Substitutions in a nanobody designed against a thioesterase subunit

The surface that the binder covers on the surfactin synthase thioesterase subunit from Lachnospiraceae is made of short helical stretches and nearby loops, with a mix of hydrophobic, polar and charged side chains. All structures and outcomes here are predictions, with no experiments behind them.

Target sequence, possibly a single domain: MEKTKLFFLPYAGGSAMGYMTMKRYMDTDLYEPVPLELAGRGSRANEPCYSSIEECLSDLYEKVKVQTANCSYAVFGHSLGAMIGFELLRYIEKKGDSNLLCGIFSGRVAPSVSFPGPVISSLGDKEFLEQFTKLESLPAEMLNNEKILEFIIPVLRADVALSEEYQYYENTPLLADIYVLYGKEDVLIEEEHIDKWKKETLNHCEITSFPGGHFYYKECVETFAKRLDEIMRRYC

Starting nanobody (VHH), numbered sequentially: QVQLQESGGGLVQAGGSLRLSCAASGNILSNNPAGWYRQAPGKEREFVAAILGRDRLEYADSVKGRFTISRDNAKNTVYLQMNSLKPEDTAVYYCASIWLDYWGQGTQVTVSS

Computed backbone of the complex, before any changes:
């Protein structure tokens, strides 16, 4: 049996490689952190972005399957990555995969909570960025370079479109354990909506808050990594 | 904390050359948008050069033809070759993983006339 893997899914417009910078704070003797990169960015920049959630889930499952033939694994996802990760776990369990240990979902209320808001992914580039930056910040150096923006906007738009396409449906709760992480000052999070994650598994659901906002783990890297180690130690 | 580490700065006469290097403790420079920015005293940080994709290189107009950005994916390192340096190139130069919003602490380049 190979070492247990922890897959990382990025947030909208992000790259899974961003989480690999935190490996130095993780117990990599216990588990292997692995990027689960979305099409259209990072090492996959030459591939088109996903056009549907189904395409996304099918692609990610194949990537997980080929890497976990001989090991157990867990999936971490933040924000958009938490939504994709949750649906990926449902997809995996429907396939009968017995190597899945748990899901770790960060920076998002339960998938059953609906947030009606404007559809922005079809707006022109300028309006799209204006609306997107009300939800998540972008570096000023990125915003001030049109060539960088031209490269990045299609990826941001595709990721936002996936989030806008998402419709939660009730189904059999997961068998996998769920761990929910969030920042106490995250303006996108209401604690009453975090508790609703508990109904999404038949087994263990544990909720942990951190000081900080939507990207709390960038402010509390060592504490965040320690929490991941604690979770993974339960299975390794 | 993530560390991007610049090196290769220093004092050079106008017309000279320097090569900056940027290494990361983590694979955040390979296959991701990466680049160089600079900040002169009393000015805002400005764009210098970037690698946005495998073959997409972008340069500020003020450095085109003189500076070359490159990357060694195996070493997780980004370089900035600076030729025909001018006193106006004097600044602290910062390496960045642009998409991931990670920055180095900077390296001083001083070009004397």
């Amino acid at each position: 049996m190979e070492k247990t893997k922890l897959f990382f899914l990025p947030y909208a417009g992000g790259s899974a490689m961003g989480y690999m910078t935190m490996k130095r704070y993780m117990d990599t003797d216990l588990y292997e952190p692995v990027p689960l990169e979305l099409a259209g960015r990072g090492s996959r920049a030459n591939e088109p972005c996903y056009s549907s959630i189904e395409e996304c889930l099918s692609d990610l499952y194949e990537k997980v399957k080929v890497q976990t033939a001989n090991c157990s694994y867990a999936v971490f996802g933040h924000s958009l990555g938490a939504m994709i990760g949750f649906e990926l776990l449902r997809y995996i369990e429907k396939k009968g995969d017995s190597n899945l240990l748990c899901g770790i979902f960060s920076g998002r209320v339960a998938p059953s909570v609906s947030f009606p808001g404007p559809v922005i992914s079809s707006l022109g580039d300028k309006e799209f960025l204006e609306q997107f930056t009300k939800l998540e910040s972008l570096p000023a150096e990125m915003l001030n370079n049109e060539k960088i923006l031209e490269f990045i906007i299609p990826v941001l738009r595709a990721d936002v479109a996936l989030s806008e396409e998402y419709q939660y449906y009730e189904n059999t709760p997961l068998l996998a354990d769920i761990y929910v992480l969030y920042g106490k000052e995250d303006v996108l999070i209401e604690e009453e909506h975090i508790d609703k994650w508990k109904k999404e598994t038949l087994n263990h659901c544990e909720i942990t808050s951190f000081p900080g906002g939507h990207f709390y783990y960038k402010e509390c890297v060592e504490t965040f990594a320690k929490r991941l180690d604690e979770i993974m130690r339960r299975y390794c | 904390q993530v560390q991007l580490q610049e090196s290769g700065g220093g004092l050079v006469q106008a017309g000279g050359s320097l090569r900056l290097s940027c290494a990361a403790s983590g694979n955040i420079l390979s296959n991701n948008p990466a680049g160089w920015y600079r900040q002169a005293p009393g000015k805002e940080r400005e764009f210098v050069a970037a690698i946005l994709g495998r073959d997409r290189l972008e340069y500020a107009d003020s450095v085109k033809g003189r500076f070359t950005i490159s990357r060694d994916n195996a070493k997780n390192t980004v370089y900035l070759q600076m030729n025909s340096l001018k006193p106006e190139d004097t600044a602290v130069y910062y390496c960045a993983s642009i998409w991931l919003d990670y920055w180095g602490q900077g390296t001083q380049v001083t070009v004397s006339s």

At the start, the binder's CDR3 residue Trp99 lies against target residues including Gly13, Arg41, Phe151 and Ile152. CDR1 reaches the target's Ser15, Met17 and Ser43, CDR2 meets Lys147, Ile148 and Phe151, and framework Arg45 forms a salt bridge with Glu141. Substitutions are always in the binder, and their contact partners are target residues. Each variant is built on the running best, initially this design.

The first variant changes isoleucine 28 to threonine and isoleucine 98 to lysine. Its predicted affinity trails that of the running best. Ile28 in CDR1 rests on Thr21, and Ile98 in CDR3 on Ile148. The variant has no reliable pose, so its contacts are unknown, but a charge beside Ile148 may be unfavorable.

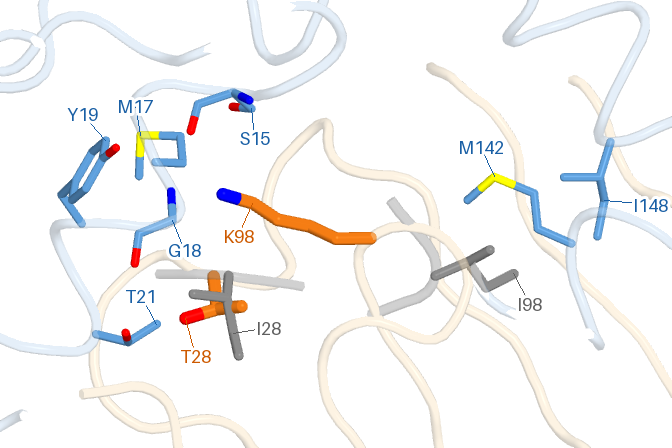
Positions 28 and 98 as threonine and lysine, overlaid on the earlier pose near Thr21 and Ile148, with old side chains gray, new ones orange and target residues blue. Only one of the repeated predictions is pictured each time, with dashes for its possible hydrogen bonds; the text goes by what most predictions agree on, which may be fewer bonds.

With leucine 52 to isoleucine and isoleucine 98 to glycine introduced, predicted affinity falls. Leu52 in CDR2 covers Ile148 and Phe151. Isoleucine branches closer to the backbone, and glycine removes another side chain touching Ile148. Either could weaken this hydrophobic contact, though the pose is too uncertain to tell.

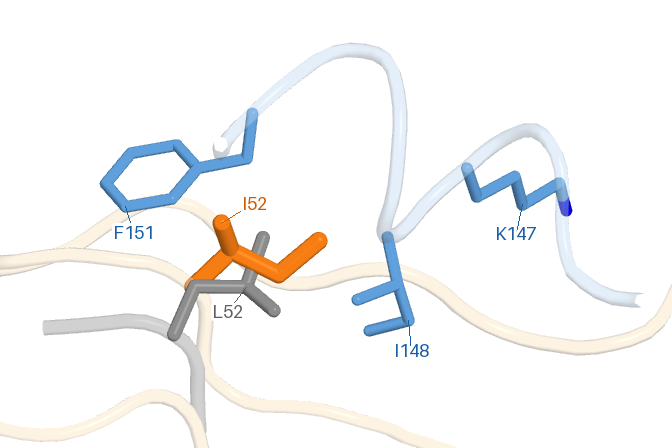
Leucine 52 to isoleucine, beside Lys147, Ile148 and Phe151.

Bottom line on asparagine 32 to glycine with arginine 54 to isoleucine: improved predicted binding. In CDR2, Arg54 only grazes Asn46, whereas Ile54 sits against it. Gly32 in CDR1 gives up a hydrogen bond to Ser15, and binder Tyr102 loses one to Thr21. The closer fit at Asn46 may outweigh these losses, but neither substitution is isolated. Both are carried forward.

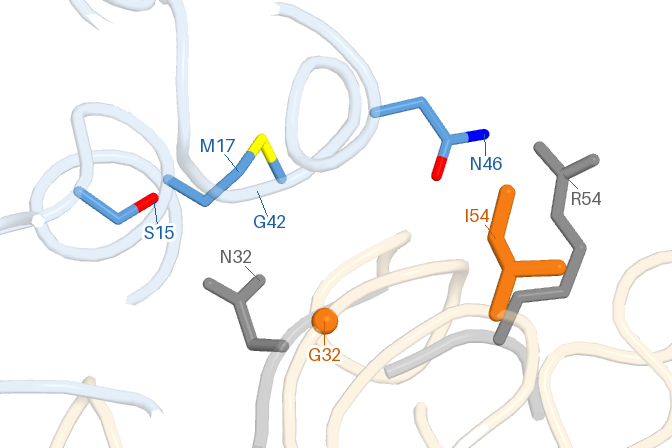
Asparagine 32 to glycine and arginine 54 to isoleucine, with Ser15, Met17 and Asn46.

The binder with proline 33 to phenylalanine, isoleucine 98 to valine and aspartate 101 to serine is expected to bind more avidly than the running best. The pose moves: position 33 in CDR1 trades Phe151 for Ile148, and position 98 leaves Met142 and Ile148 for Met17. In CDR3, Asp101 touches Pro139 and lies near the like-charged Glu141, while Ser101 just brushes Gly18 and Thr21. Relief of that repulsion plausibly contributes. All three are kept.

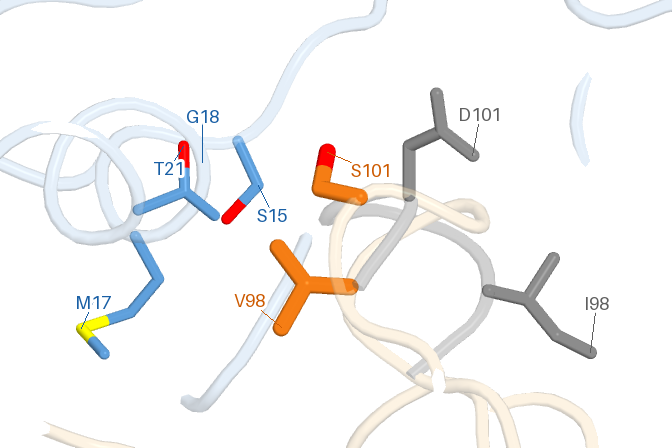
Isoleucine 98 to valine and aspartate 101 to serine near Met17, Gly18 and Thr21, with the old binder overlaid on the new pose.

The affinity predicted for phenylalanine 33 to tryptophan, leucine 52 to isoleucine and arginine 56 to aspartate falls far short of the running best's. No dependable pose emerges. Arg56 in CDR2 pairs with Glu150 and leans on Phe151, so aspartate would replace attraction with repulsion. The other changes may disturb the fit of Phe33 on Ile148 and Leu52 on Phe151.

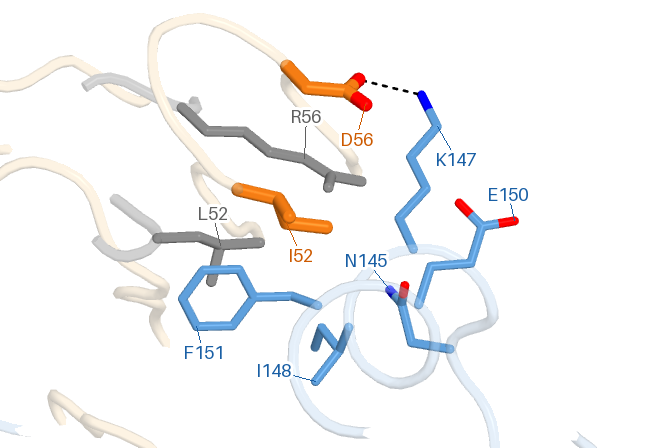
Leucine 52 to isoleucine and arginine 56 to aspartate, near Ile148, Glu150 and Phe151.

With serine 30 to proline and glycine 53 to phenylalanine, computed affinity drops sharply. Ser30 in CDR1 skims Ser43, and Gly53 in CDR2 skims Ala45 and Phe151. These faint contacts explain little, and the variant's pose is uncertain. Proline may constrain the loop, or the new ring may lack room.

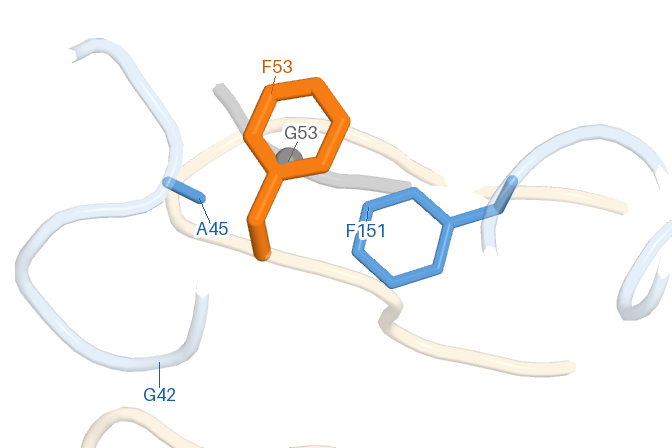
Glycine 53 to phenylalanine, with Gly42, Ala45 and Phe151.

Bottom line on tryptophan 99 to leucine with serine 101 to asparagine: much poorer predicted binding. Trp99 spans Met142, Phe151 and Ile152. In a shifted pose, Leu99 misses Phe151, Asn101 meets Pro139, and binder Leu100 leaves Pro139 and Glu141. Leucine is probably too small to stand in for the broad indole ring.

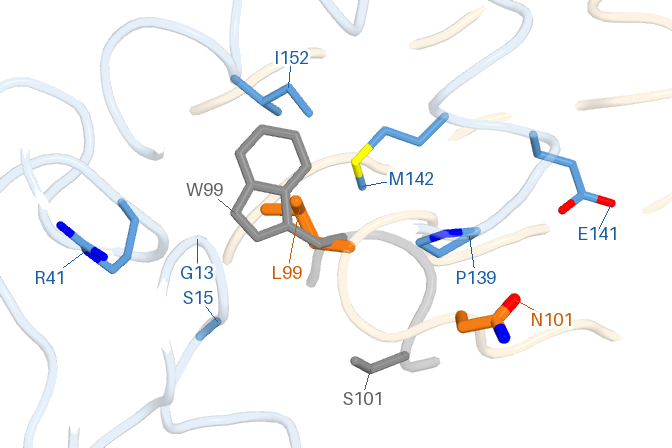
Tryptophan 99 to leucine and serine 101 to asparagine, among Pro139, Met142 and Ile152.

A binder carrying phenylalanine 33 to valine and tyrosine 102 to tryptophan is expected to bind far less avidly than the running best. Tyr102 in CDR3 hydrogen-bonds to the backbone at Met17 and Thr21 and contacts Met20 and Thr21. Trp102, lacking the hydroxyl, keeps only the packing on Thr21. Val33 holds Ile148 and adds Phe151, but the rearrangement brings binder Arg56 near the like-charged Lys147. Lost hydrogen bonds and repulsion could both count.

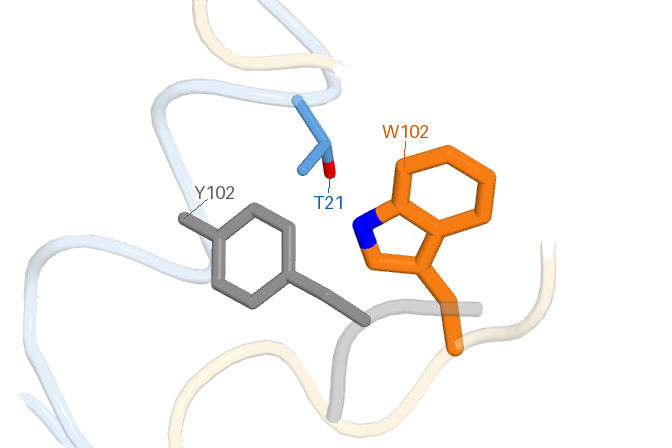
Tyrosine 102 to tryptophan at Thr21, with the old binder overlaid on the new pose.

The predicted affinity conferred by glycine 32 to tyrosine and leucine 100 to phenylalanine far exceeds that of the running best. Gly32 hardly reaches Gly42 and Ala45, whereas Tyr32 lies across Met17, Gly42 and Ser43. Phe100 in CDR3 retains leucine's partners, Pro139, Glu141 and Met142, and binder Trp99 gains Ile148. The rings likely fill space better, offsetting contacts lost by framework Tyr37 and Phe47. Their separate shares are unknown, and both are carried forward.

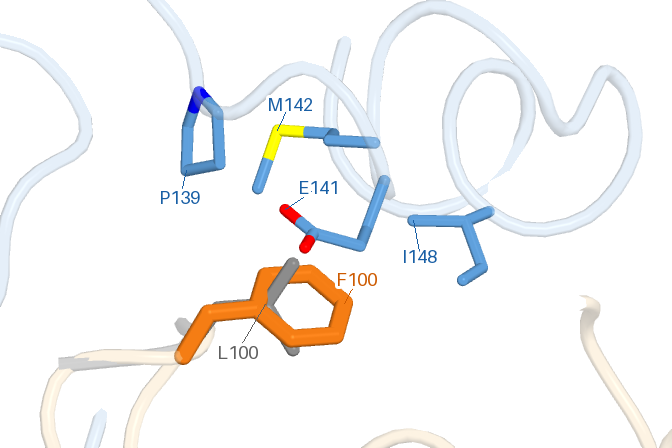
Leucine 100 to phenylalanine, with Pro139, Glu141, Met142 and Ile148.

With asparagine 31 to glutamate, phenylalanine 33 to valine and serine 101 to alanine, modelled affinity falls steeply. Asn31 in CDR1 hydrogen-bonds to the Ser43 backbone, a hold that Glu31 loses. As the binder repositions, position 33 exchanges Ile148 for Phe151, Ala101 grazes Pro139, and binder Arg45 loses its salt bridge to Glu141. These polar anchors may matter alongside the packing.

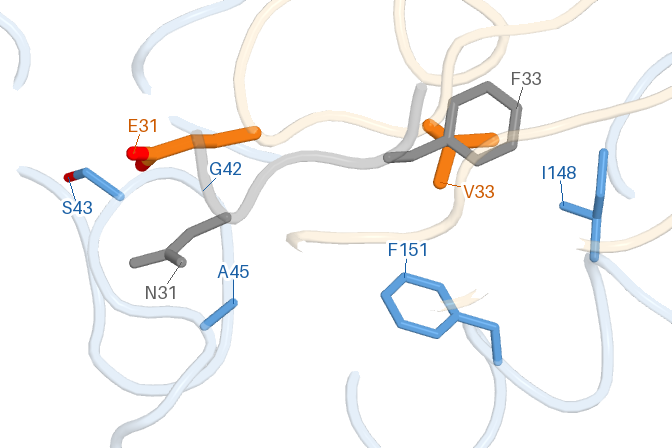
Asparagine 31 to glutamate and phenylalanine 33 to valine, with Ser43, Ile148 and Phe151.

Bottom line on serine 30 to threonine, glycine 53 to asparagine and phenylalanine 100 to isoleucine: far weaker predicted binding. Position 30 has no lasting contact either way, and Asn53 settles against Phe151. The pose changes, with Ile100 on Met17 and Gly18 instead of Pro139, Glu141 and Met142. Leaving that patch, and losing the Glu141 salt bridge, probably costs more than the new contacts return.

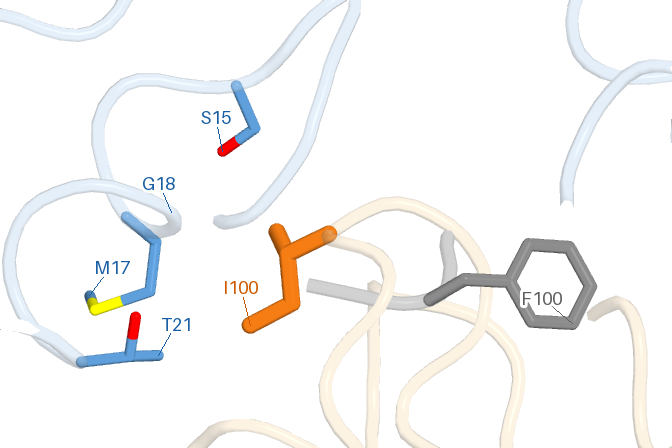
Phenylalanine 100 to isoleucine near Met17 and Gly18, with the old binder overlaid on the new pose.

The binder with serine 30 to asparagine, leucine 52 to methionine and tryptophan 99 to methionine is predicted to bind less avidly than the running best. Position 30 stays out of steady contact, and Met52 preserves leucine's contacts with Ile148 and Phe151. Met99 keeps Met142 but loses Ile148, Phe151 and Ile152, again suggesting that a slimmer side chain underfills this site. Binder Tyr32 also slips off Met17 and Ser43.

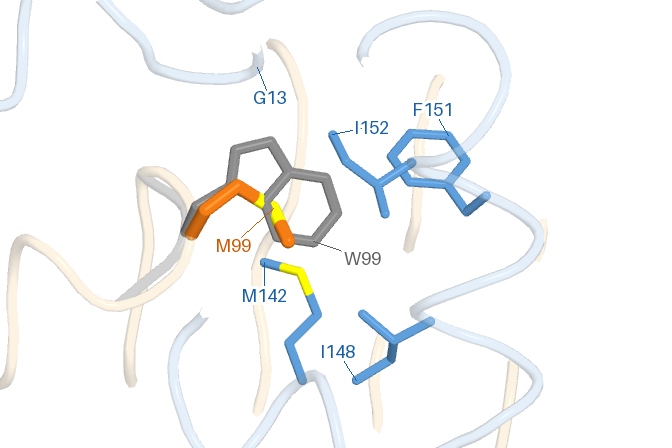
Tryptophan 99 to methionine, with Met142, Ile148, Phe151 and Ile152.

The affinity computed for isoleucine 54 to arginine, tryptophan 99 to methionine and phenylalanine 100 to glycine trails the running best's by a wide margin. The variant finds no well-defined placement. It gives up the isoleucine on Asn46 and both rings around Met142, which likely strips much of the hydrophobic core from the interface.

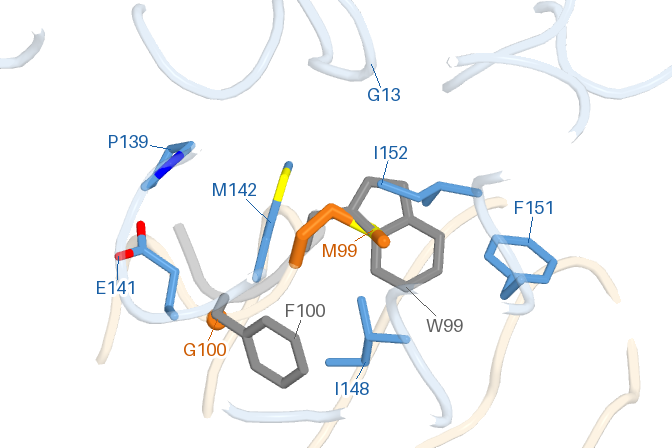
Tryptophan 99 to methionine and phenylalanine 100 to glycine, near Pro139, Met142 and Phe151.

With serine 101 to proline and tyrosine 102 to arginine, predicted affinity declines greatly. Ser101 makes little contact, but Tyr102 rests on Met17 and Thr21 and hydrogen-bonds to the Met17 backbone. With the new pose unresolved, losing the ring and stiffening CDR3 are both possible causes.

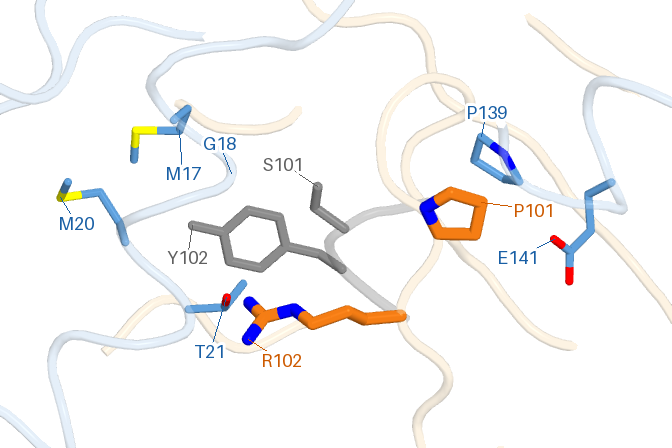
Serine 101 to proline and tyrosine 102 to arginine, overlaid on the earlier pose near Met17, Thr21 and Pro139.

Bottom line on leucine 52 to isoleucine with serine 101 to glycine: much poorer computed binding. No trustworthy pose results. Ser101 only brushes Gly18 and Thr21, so suspicion falls on the altered shape against Ile148 and Phe151, although glycine could also loosen CDR3.

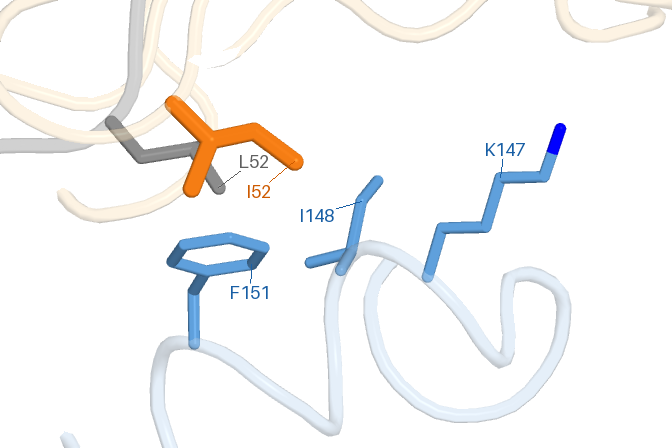
Leucine 52 to isoleucine, facing Lys147, Ile148 and Phe151.

A binder with valine 98 to aspartate and phenylalanine 100 to glycine is expected to bind far less avidly than the running best. In a displaced pose, position 98 leaves Met17 for a salt bridge with Lys218, and Gly100 makes no stable contact where the ring covered Pro139, Glu141 and Met142. Binder Ile28 and Tyr32 also leave Met17. The new charge pair apparently cannot repay the lost packing.

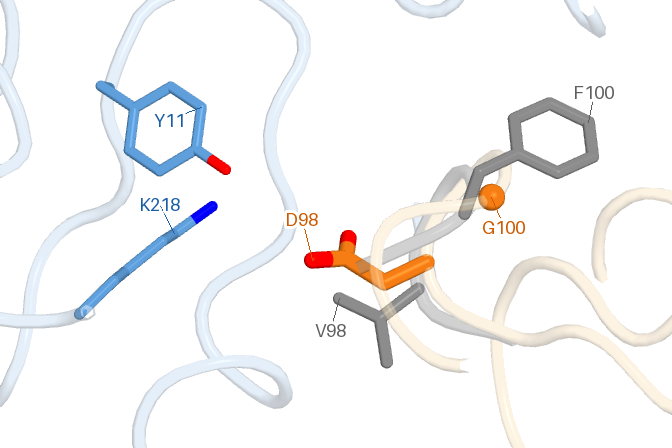
Valine 98 to aspartate and phenylalanine 100 to glycine, with Tyr11 and Lys218 and the old binder overlaid on the new pose.

The predicted affinity with leucine 52 to valine and tyrosine 102 to serine lies far below that of the running best. The pose is again uncertain. Both side chains shrink, so valine may not span Ile148 and Phe151, and serine's hydroxyl may not reach the Met17 backbone.

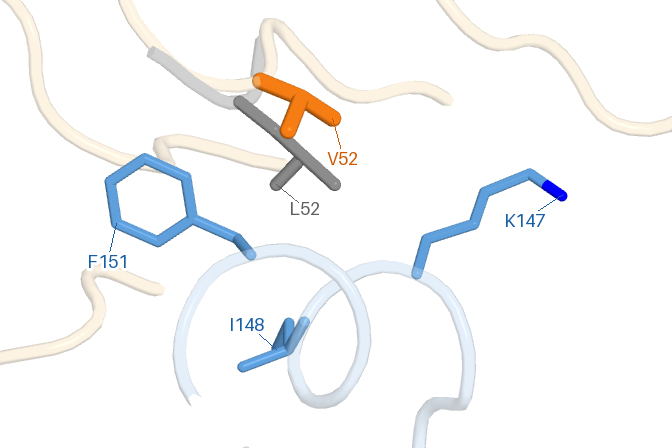
Leucine 52 to valine, beside Lys147, Ile148 and Phe151.

The overall best is the variant that introduced Tyr32 and Phe100, which also carries Phe33, Ile54, Val98 and Ser101. It has a confidently modelled interface and is predicted to bind far better than the start.

Final sequence: QVQLQESGGGLVQAGGSLRLSCAASGNILSNYFAGWYRQAPGKEREFVAAILGIDRLEYADSVKGRFTISRDNAKNTVYLQMNSLKPEDTAVYYCASVWFSYWGQGTQVTVSS

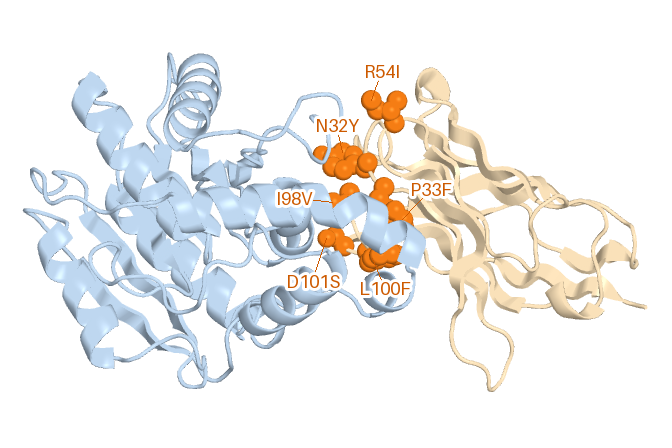
The final complex, with the target pale blue, the binder pale orange and side chains that differ from the start as orange spheres.

Because substitutions always come in groups, preferences at single positions are inferences. The predictions favor broad hydrophobic coverage of the target's Pro139, Met142, Ile148, Phe151 and Ile152, supplied by the binder's aromatic Trp99, Phe100 and Phe33 and by Leu52. They also favor enclosing the target's Met17 with the binder's Ile28, Tyr32, Val98 and Tyr102, placing Ile54 against the target's Asn46, and keeping a small neutral serine at binder position 101.

Around this core, the favored design hydrogen-bonds binder Asn31 and Tyr102 to the target backbone, and pairs binder Arg45, Arg56 and Glu58 with target Glu141, Glu150 and Lys147, respectively. The predictions argue against smaller side chains at binder positions 99 and 100, isoleucine or valine at 52, a charge at 98, replacing Phe33, Gly53 or Tyr102, and acidic residues facing the target's glutamates.